Scientist: A tryptophan, one of an adjacent pair, stands out in this site on a DNA alkylation repair protein from Bacillota.

The target sequence is SVFIREAKKSKSIDWQLLNECWNNDYREFQYFVCDYLKALQKFLVFDDIDKIRPFIKTKQWWDTIDSLDTVIGNINDLRVDDLMLEWSVSDDIWFRRIAINHQRGRKDKTDTVLLEKILINNLNNNEFFINKAIGWVLRDYSKTNTDWVKNFIAKYKPGLSTLSIREASKYLE

The starting minibinder is MSEFERVFEEVMRGAGPNAESLEEGVERVRARLAERGIEFDIDLVMDLLLEIVQRRVPPGQLPAVHAALNAVYHALEAEQR

Here is the predicted structure of the unmutated complex.
């Protein structure tokens, strides 16, 4: 869109525009906010996360949450790891889901120590949306490292929901 | 569109966004699938249900709908055991 092209030229994010779009009643405007932030990903810095929090705390459609997870996860700042650990124990399940999924798509660059810590924090859980996220991130990572995911499931099976195991196992033999 | 998906869409066309209506609709889906010899797949049902709810539910009702989806899921898991 013209707004994305303008933001790329100026190398700056129009947070007022994004907040106006987010508060609009039409869902397409929230999708635009997500697309804008993805397109401007490389210009996001750690301090911008506070400006993104309202887009996580409100509306909370799972598709917008699932668009924002890698946006935050791909901010190039070491403090993101500790923030994701903090979010992994949030009372708000949508912050927890972002933490679970923030490394999705990293393939060989996945920090498996961080991933294990975040997933351990969410074992023994009866929340559908969290258990689906656990299954999804494990399934995604199994495309890169099948053995790691098999070993994780075997080690933590008593704490994993059947949903998480079924989802995680779709590409395992 | 698979036969499973067609059955789901037909049965769920009129379901409301609350736990009782969604649960009743899903039970009708189970019965209709059984009549046609189609195996009930809880994960596919939940994926289809999420898609329908996302398209039909106004933004202000999402917390109640999230709770309803959890209730439906747990009822379905309990029936499999």
């Amino acid at each position: 869109s013209v707004f994305i092209r303008e933001a790329k030229k100026s190398k700056s994010i129009d947070w007022q525009l994004l907040n106006e779009c987010w508060n609009n009643d039409y869902r397409e405007f929230q999708y635009f906010v997500c697309d804008y932030l993805k397109a401007l990903q490389k210009f996001l810095v750690f301090d911008d996360i506070d400006k993104i929090r309202p887009f996580i705390k409100t509306k909370q459609w799972w598709d917008t949450i699932d668009s924002l997870d890698t946006v935050i996860g791909n901010i190039n700042d070491l403090r993101v790891d500790d923030l994701m650990l903090e979010w992994s124990v949030s009372d708000d399940i949508w912050f927890r889901r972002i933490a679970i999924n923030h490394q999705r798509g990293r393939k060989d660059k996945t920090d498996t120590v961080l991933l294990e810590k975040i997933l351990i924090n969410n074992l023994n859980n009866n929340e559908f949306f969290i258990n689906k996220a656990i299954g999804w991130v494990l399934r995604d990572y199994s495309k890169t490292n099948t053995d790691w995911v098999k070993n994780f499931i075997a080690k933590y099976k008593p704490g994993l929901s059947t949903l998480s195991i079924r989802e995680a196992s779709k590409y395992l033999e | 569109m698979s036969e499973f998906e067609r059955v789901f869409e037909e049965v769920m066309r009129g379901a409301g966004p609350n736990a009782e209506s969604l649960e009743e609709g899903v039970e009708r889906v189970r019965a209709r699938l059984a009549e046609r010899g189609i195996e009930f797949d809880i994960d596919l049902v939940m994926d289809l249900l999420l898609e329908i709810v996302q398209r039909r539910v106004p933004p202000g009702q999402l917390p109640a709908v999230h709770a309803a989806l959890n209730a439906v899921y747990h009822a379905l898991e309990a029936e499999q055991r």

How do they meet?

Colleague: Every structure and outcome here is computed by a prediction model, with no binding measured. That tryptophan is the target's W62, beside W61 and near F128 and F129. Binder helices 3 and 4 cover these rings, while binder D43 and D47 form salt bridges with target R166 and K132. Each variant is compared with the parent, the best design so far.

Scientist: Mutations always name binder residues. What does V65->M do in helix 4?

Colleague: It is level with the parent by the score and is not kept. Neither valine nor the longer methionine makes steady contact with the target.

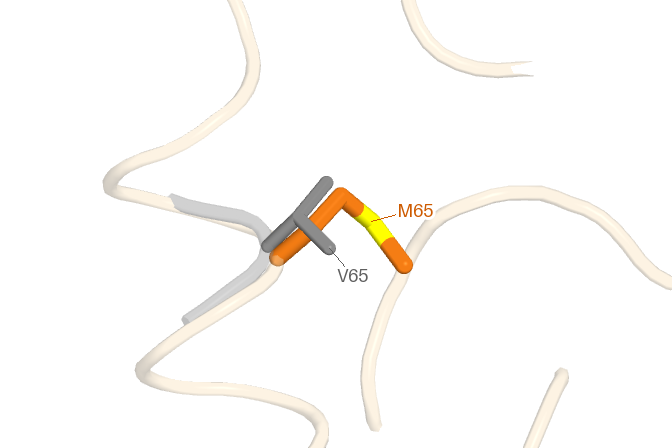
V65->M has no target residue near enough to draw; close-ups show old side chains in gray, new ones in orange and target residues in blue. Each close-up shows one of several predicted models, with close polar atoms joined by dashes; a bond that most other predictions lack is treated as absent in the text.

Scientist: And L69->H, a turn along that helix?

Colleague: That variant is inferior by the score. Leucine rests on target W62, whereas histidine leans toward F128 and F129, and binder H66 also loses W62. A polar ring probably suits this hydrophobic patch less well.

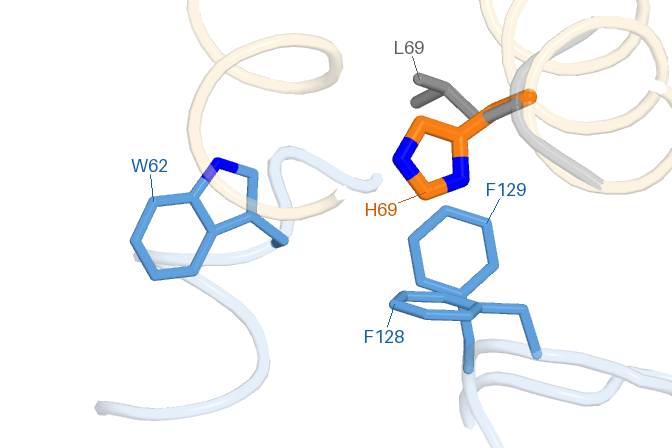
L69->H with target W62, F128 and F129.

Scientist: What about its neighbour, N70->R?

Colleague: It is far inferior by the score, and the binder can no longer be placed confidently. Asparagine hydrogen-bonds to target E127 and the backbone of F128. Arginine's charge could complement E127, but its length probably cannot reproduce that close geometry.

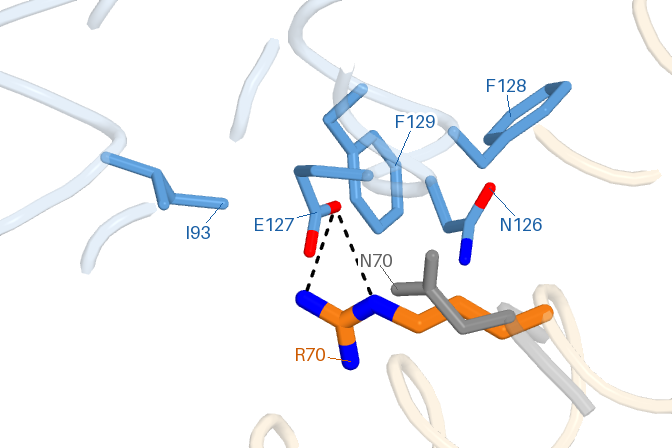
N70->R with target N126, E127, F128 and F129.

Scientist: How does L62->F + N70->H fare, both in helix 4?

Colleague: By the score it is far inferior, with no reliable binding arrangement. The parent's L62 lies against target Q60 and W61, and N70 supplies its hydrogen bonds. Either new ring might crowd its position, so the blame cannot be divided.

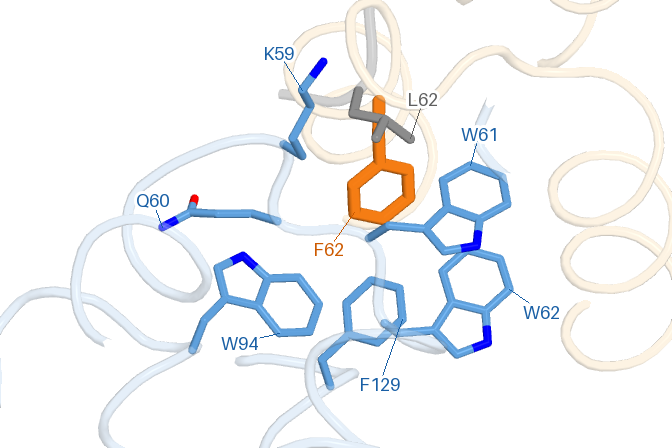
L62->F with target Q60, W61, W62 and W94.

Scientist: What happens with E23->L + Q54->L, in helices 2 and 3?

Colleague: The pair is superior by the score and becomes the parent. Q54 hydrogen-bonds to target Y31 and D63. Leucine gives up those bonds, keeps a backbone bond to R27, and nestles against R27, W61, W62 and D63. Covering the tryptophans plausibly helps. Position 23 makes no steady target contact either way, but its contribution cannot be excluded.

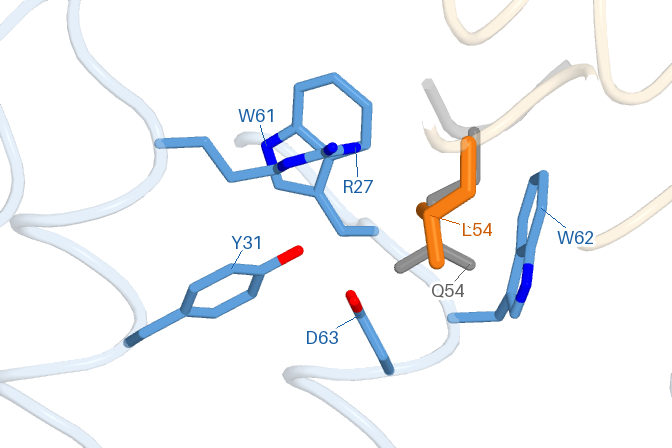
Q54->L with target R27, Y31, W61, W62 and D63.

Scientist: And L50->E + L54->Y, both in helix 3?

Colleague: Far inferior by the score. L50 touches target W62, F128 and F129, while glutamate retains only F128 and adds a salt bridge to K132. Tyrosine hydrogen-bonds to D63 but loses W61. The new polar bonds seem a poor exchange for hydrophobic cover.

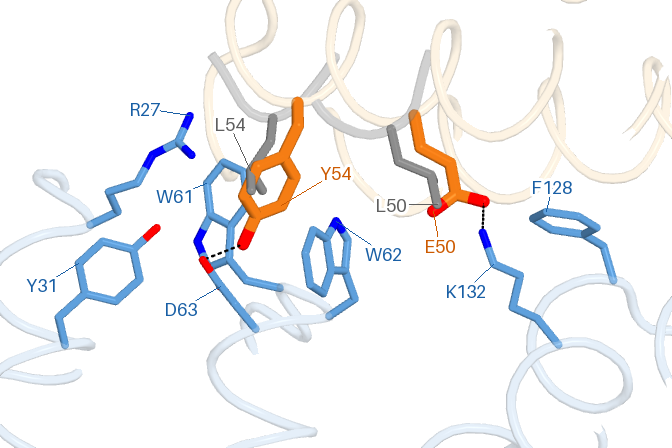
L50->E + L54->Y with target W61, W62, D63, F128 and K132.

Scientist: Where does V57->A + L69->F land?

Colleague: The score rates it inferior. Alanine, in the loop between helices 3 and 4, settles on target W61 and bonds to R27 through its backbone. Phenylalanine adds F129 to its W62 contact. However, binder H66 loses W62 and binder E77 loses its hydrogen bond to T162, so the larger ring may displace helix 4.

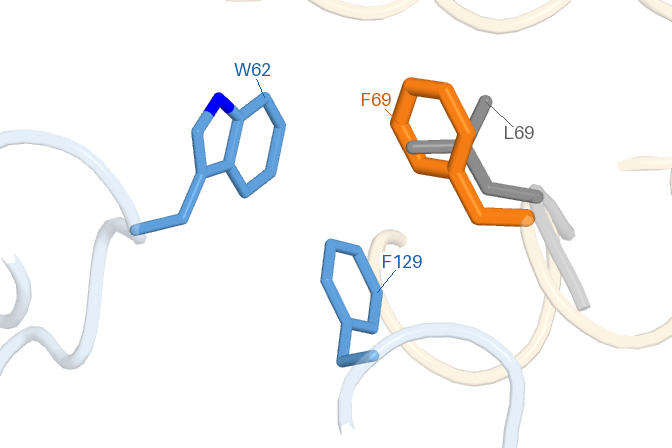
L69->F with target W62 and F129.

Scientist: What does L50->A do alone?

Colleague: The result is far inferior by the score. Alanine only grazes target W62 and reaches neither F128 nor F129. Removing leucine's bulk likely leaves a gap among those rings.

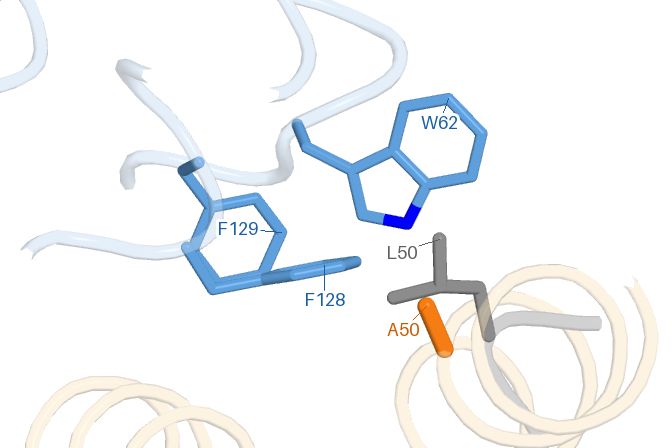
L50->A with target W62, F128 and F129.

Scientist: And V65->M on the present parent?

Colleague: Here it is superior by the score and is carried forward. Valine merely brushes target W62, whereas methionine reaches W61. Binder H66 gains I93 and a hydrogen bond to E127, although binder L54 loses R27. The earlier mutations may have altered the fit enough to give methionine something to touch.

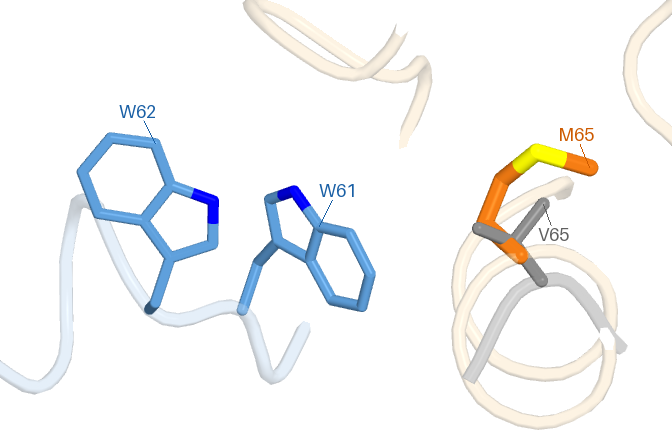
V65->M with target W61 and W62.

Scientist: What of H66->R, next door?

Colleague: The score is essentially unchanged, so the parent stays. Arginine keeps target I93 and F129 and turns the hydrogen bond with E127 into a salt bridge, apparently an even trade.

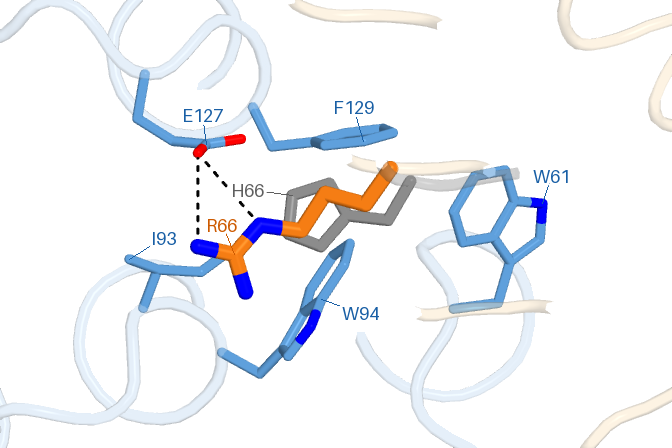
H66->R with target I93, E127 and F129.

Scientist: And G16->R + H66->R?

Colleague: This combination is superior by the score and is the new parent. R66 forms the E127 salt bridge and now also lies against target W94, while binder N70 presses on F128. Position 16, in a loop, has no steady target contact. Since H66->R alone is neutral, G16->R seems to matter, though the contacts do not show how.

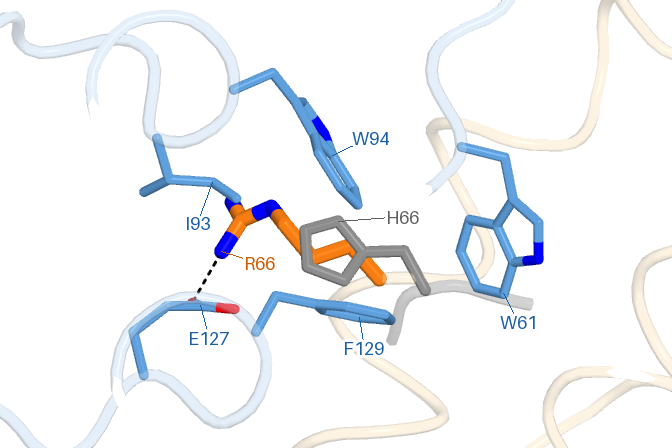
H66->R with target I93, W94, E127 and F129.

Scientist: How about M46->L + L62->Q, in helices 3 and 4?

Colleague: It comes out inferior by the score. Position 46 keeps target F128, while position 62 keeps W61 and swaps R27 for Q60 and W94. The binder shifts, and its L50 and V53 lose W61. Reduced cover of that tryptophan may explain the decline, though neither mutation is isolated.

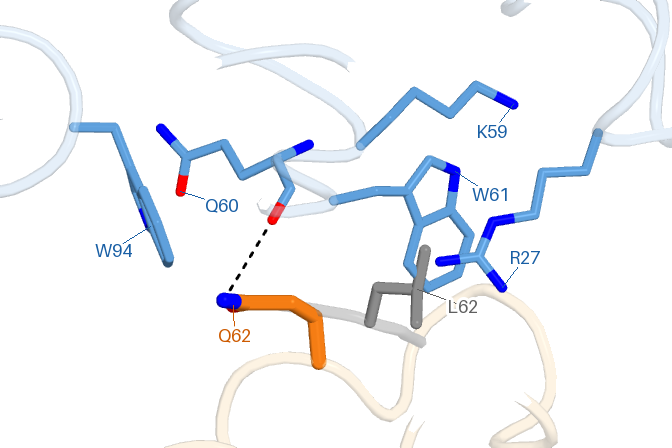
L62->Q with target R27, Q60, W61 and W94.

Scientist: What if L54->Q + R66->H restores those starting residues?

Colleague: By the score, that is inferior. Glutamine hydrogen-bonds to target W62 but leaves W61, and histidine gives up W94 and the E127 salt bridge. Either loss could contribute.

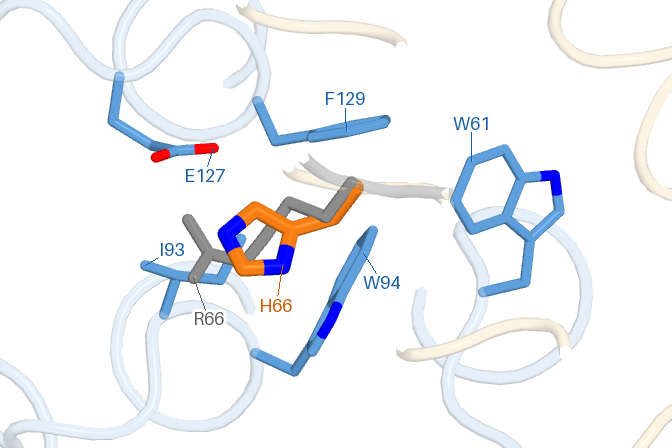
R66->H with target I93, W94, E127 and F129.

Scientist: And N70->L?

Colleague: It is inferior by the score. Leucine is near asparagine's size and still touches target E127 and F128, but its side chain cannot hydrogen-bond. That suggests the amide matters as well as the shape.

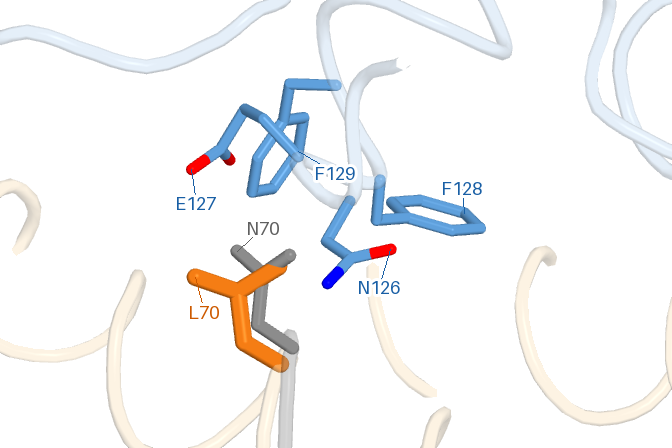
N70->L with target E127 and F128.

Scientist: What comes of L50->M + P59->Q?

Colleague: It roughly ties by the score and is not adopted. Methionine keeps target W62, F128 and F129. At the start of helix 4, proline rests on target D25, R27, Q30 and K59, and glutamine adds hydrogen bonds to R27, Q30 and the backbone of N24 and D25. These may merely replace bonds to water.

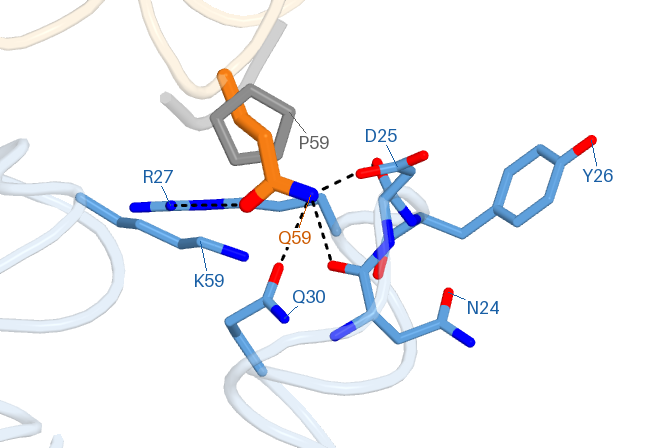
P59->Q with target N24, D25, R27, Q30 and K59.

Scientist: And L62->P + N70->R?

Colleague: That pair is far inferior by the score, with no trustworthy placement. It removes the leucine resting on target R27 and W61, and the asparagine bonded to E127 and F128. Proline may distort helix 4, but N70->R alone is similarly damaging in the starting design.

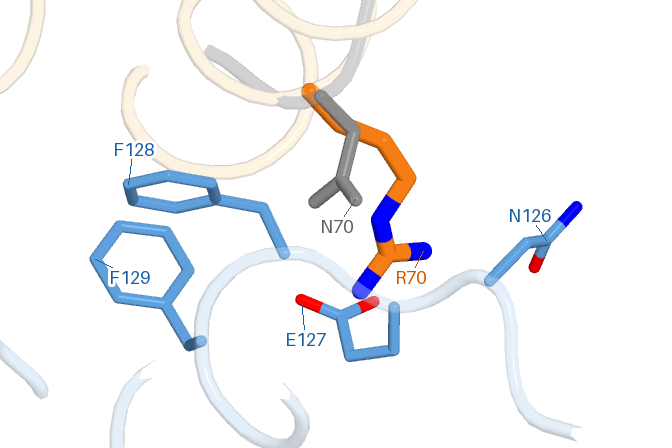
N70->R laid onto the parent's pose, with target N126, E127, F128 and F129.

Scientist: How does L50->V + L69->I compare?

Colleague: The score finds little difference, and the parent stands. Valine keeps leucine's contacts with target W61, W62, F128 and F129, and isoleucine adds F128 to W61 and F129. Together, these branched hydrophobic residues appear to fill the space adequately.

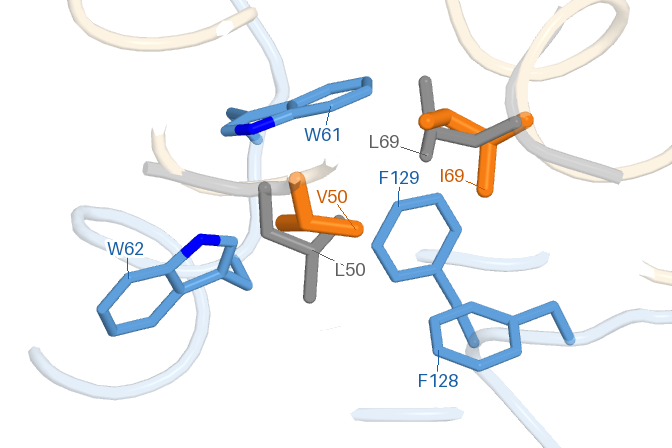
L50->V + L69->I with target W61, W62, F128 and F129.

Scientist: Which design is best overall?

Colleague: The one carrying G16->R + E23->L + Q54->L + V65->M + H66->R. It is far superior to the start by the score, with a confidently predicted interface.

Its sequence is MSEFERVFEEVMRGARPNAESLLEGVERVRARLAERGIEFDIDLVMDLLLEIVLRRVPPGQLPAMRAALNAVYHALEAEQR

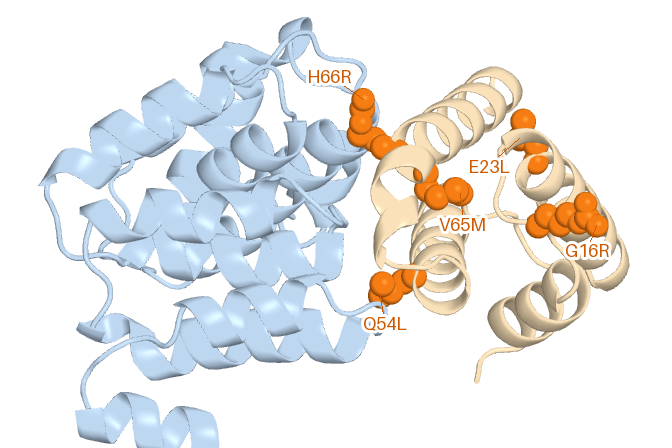
The final complex, with the target pale blue, the binder pale orange and side chains that differ from the start as orange spheres.

Scientist: So what does this target want from a binder?

Colleague: The predictions favor hydrophobic cover over target W61, W62, F128 and F129, ringed by well-placed polar groups. Binder position 50 needs a nonpolar side chain larger than alanine: leucine, or methionine or valine in the combinations tried. Position 69 suits leucine or, alongside V50, isoleucine. Leucines at 54 and 62 and methionine at 65 cover W61.

Binder position 70 favors asparagine, bonded to target E127 and the F128 backbone. R66 pairs with E127, with a predicted advantage when R16 is present. Binder D43 and D47 meet target R166 and K132, though neither is varied.

The predictions argue against replacing N70, cutting position 50 down to alanine, putting rings at 69, or trading hydrophobic cover for extra polar bonds.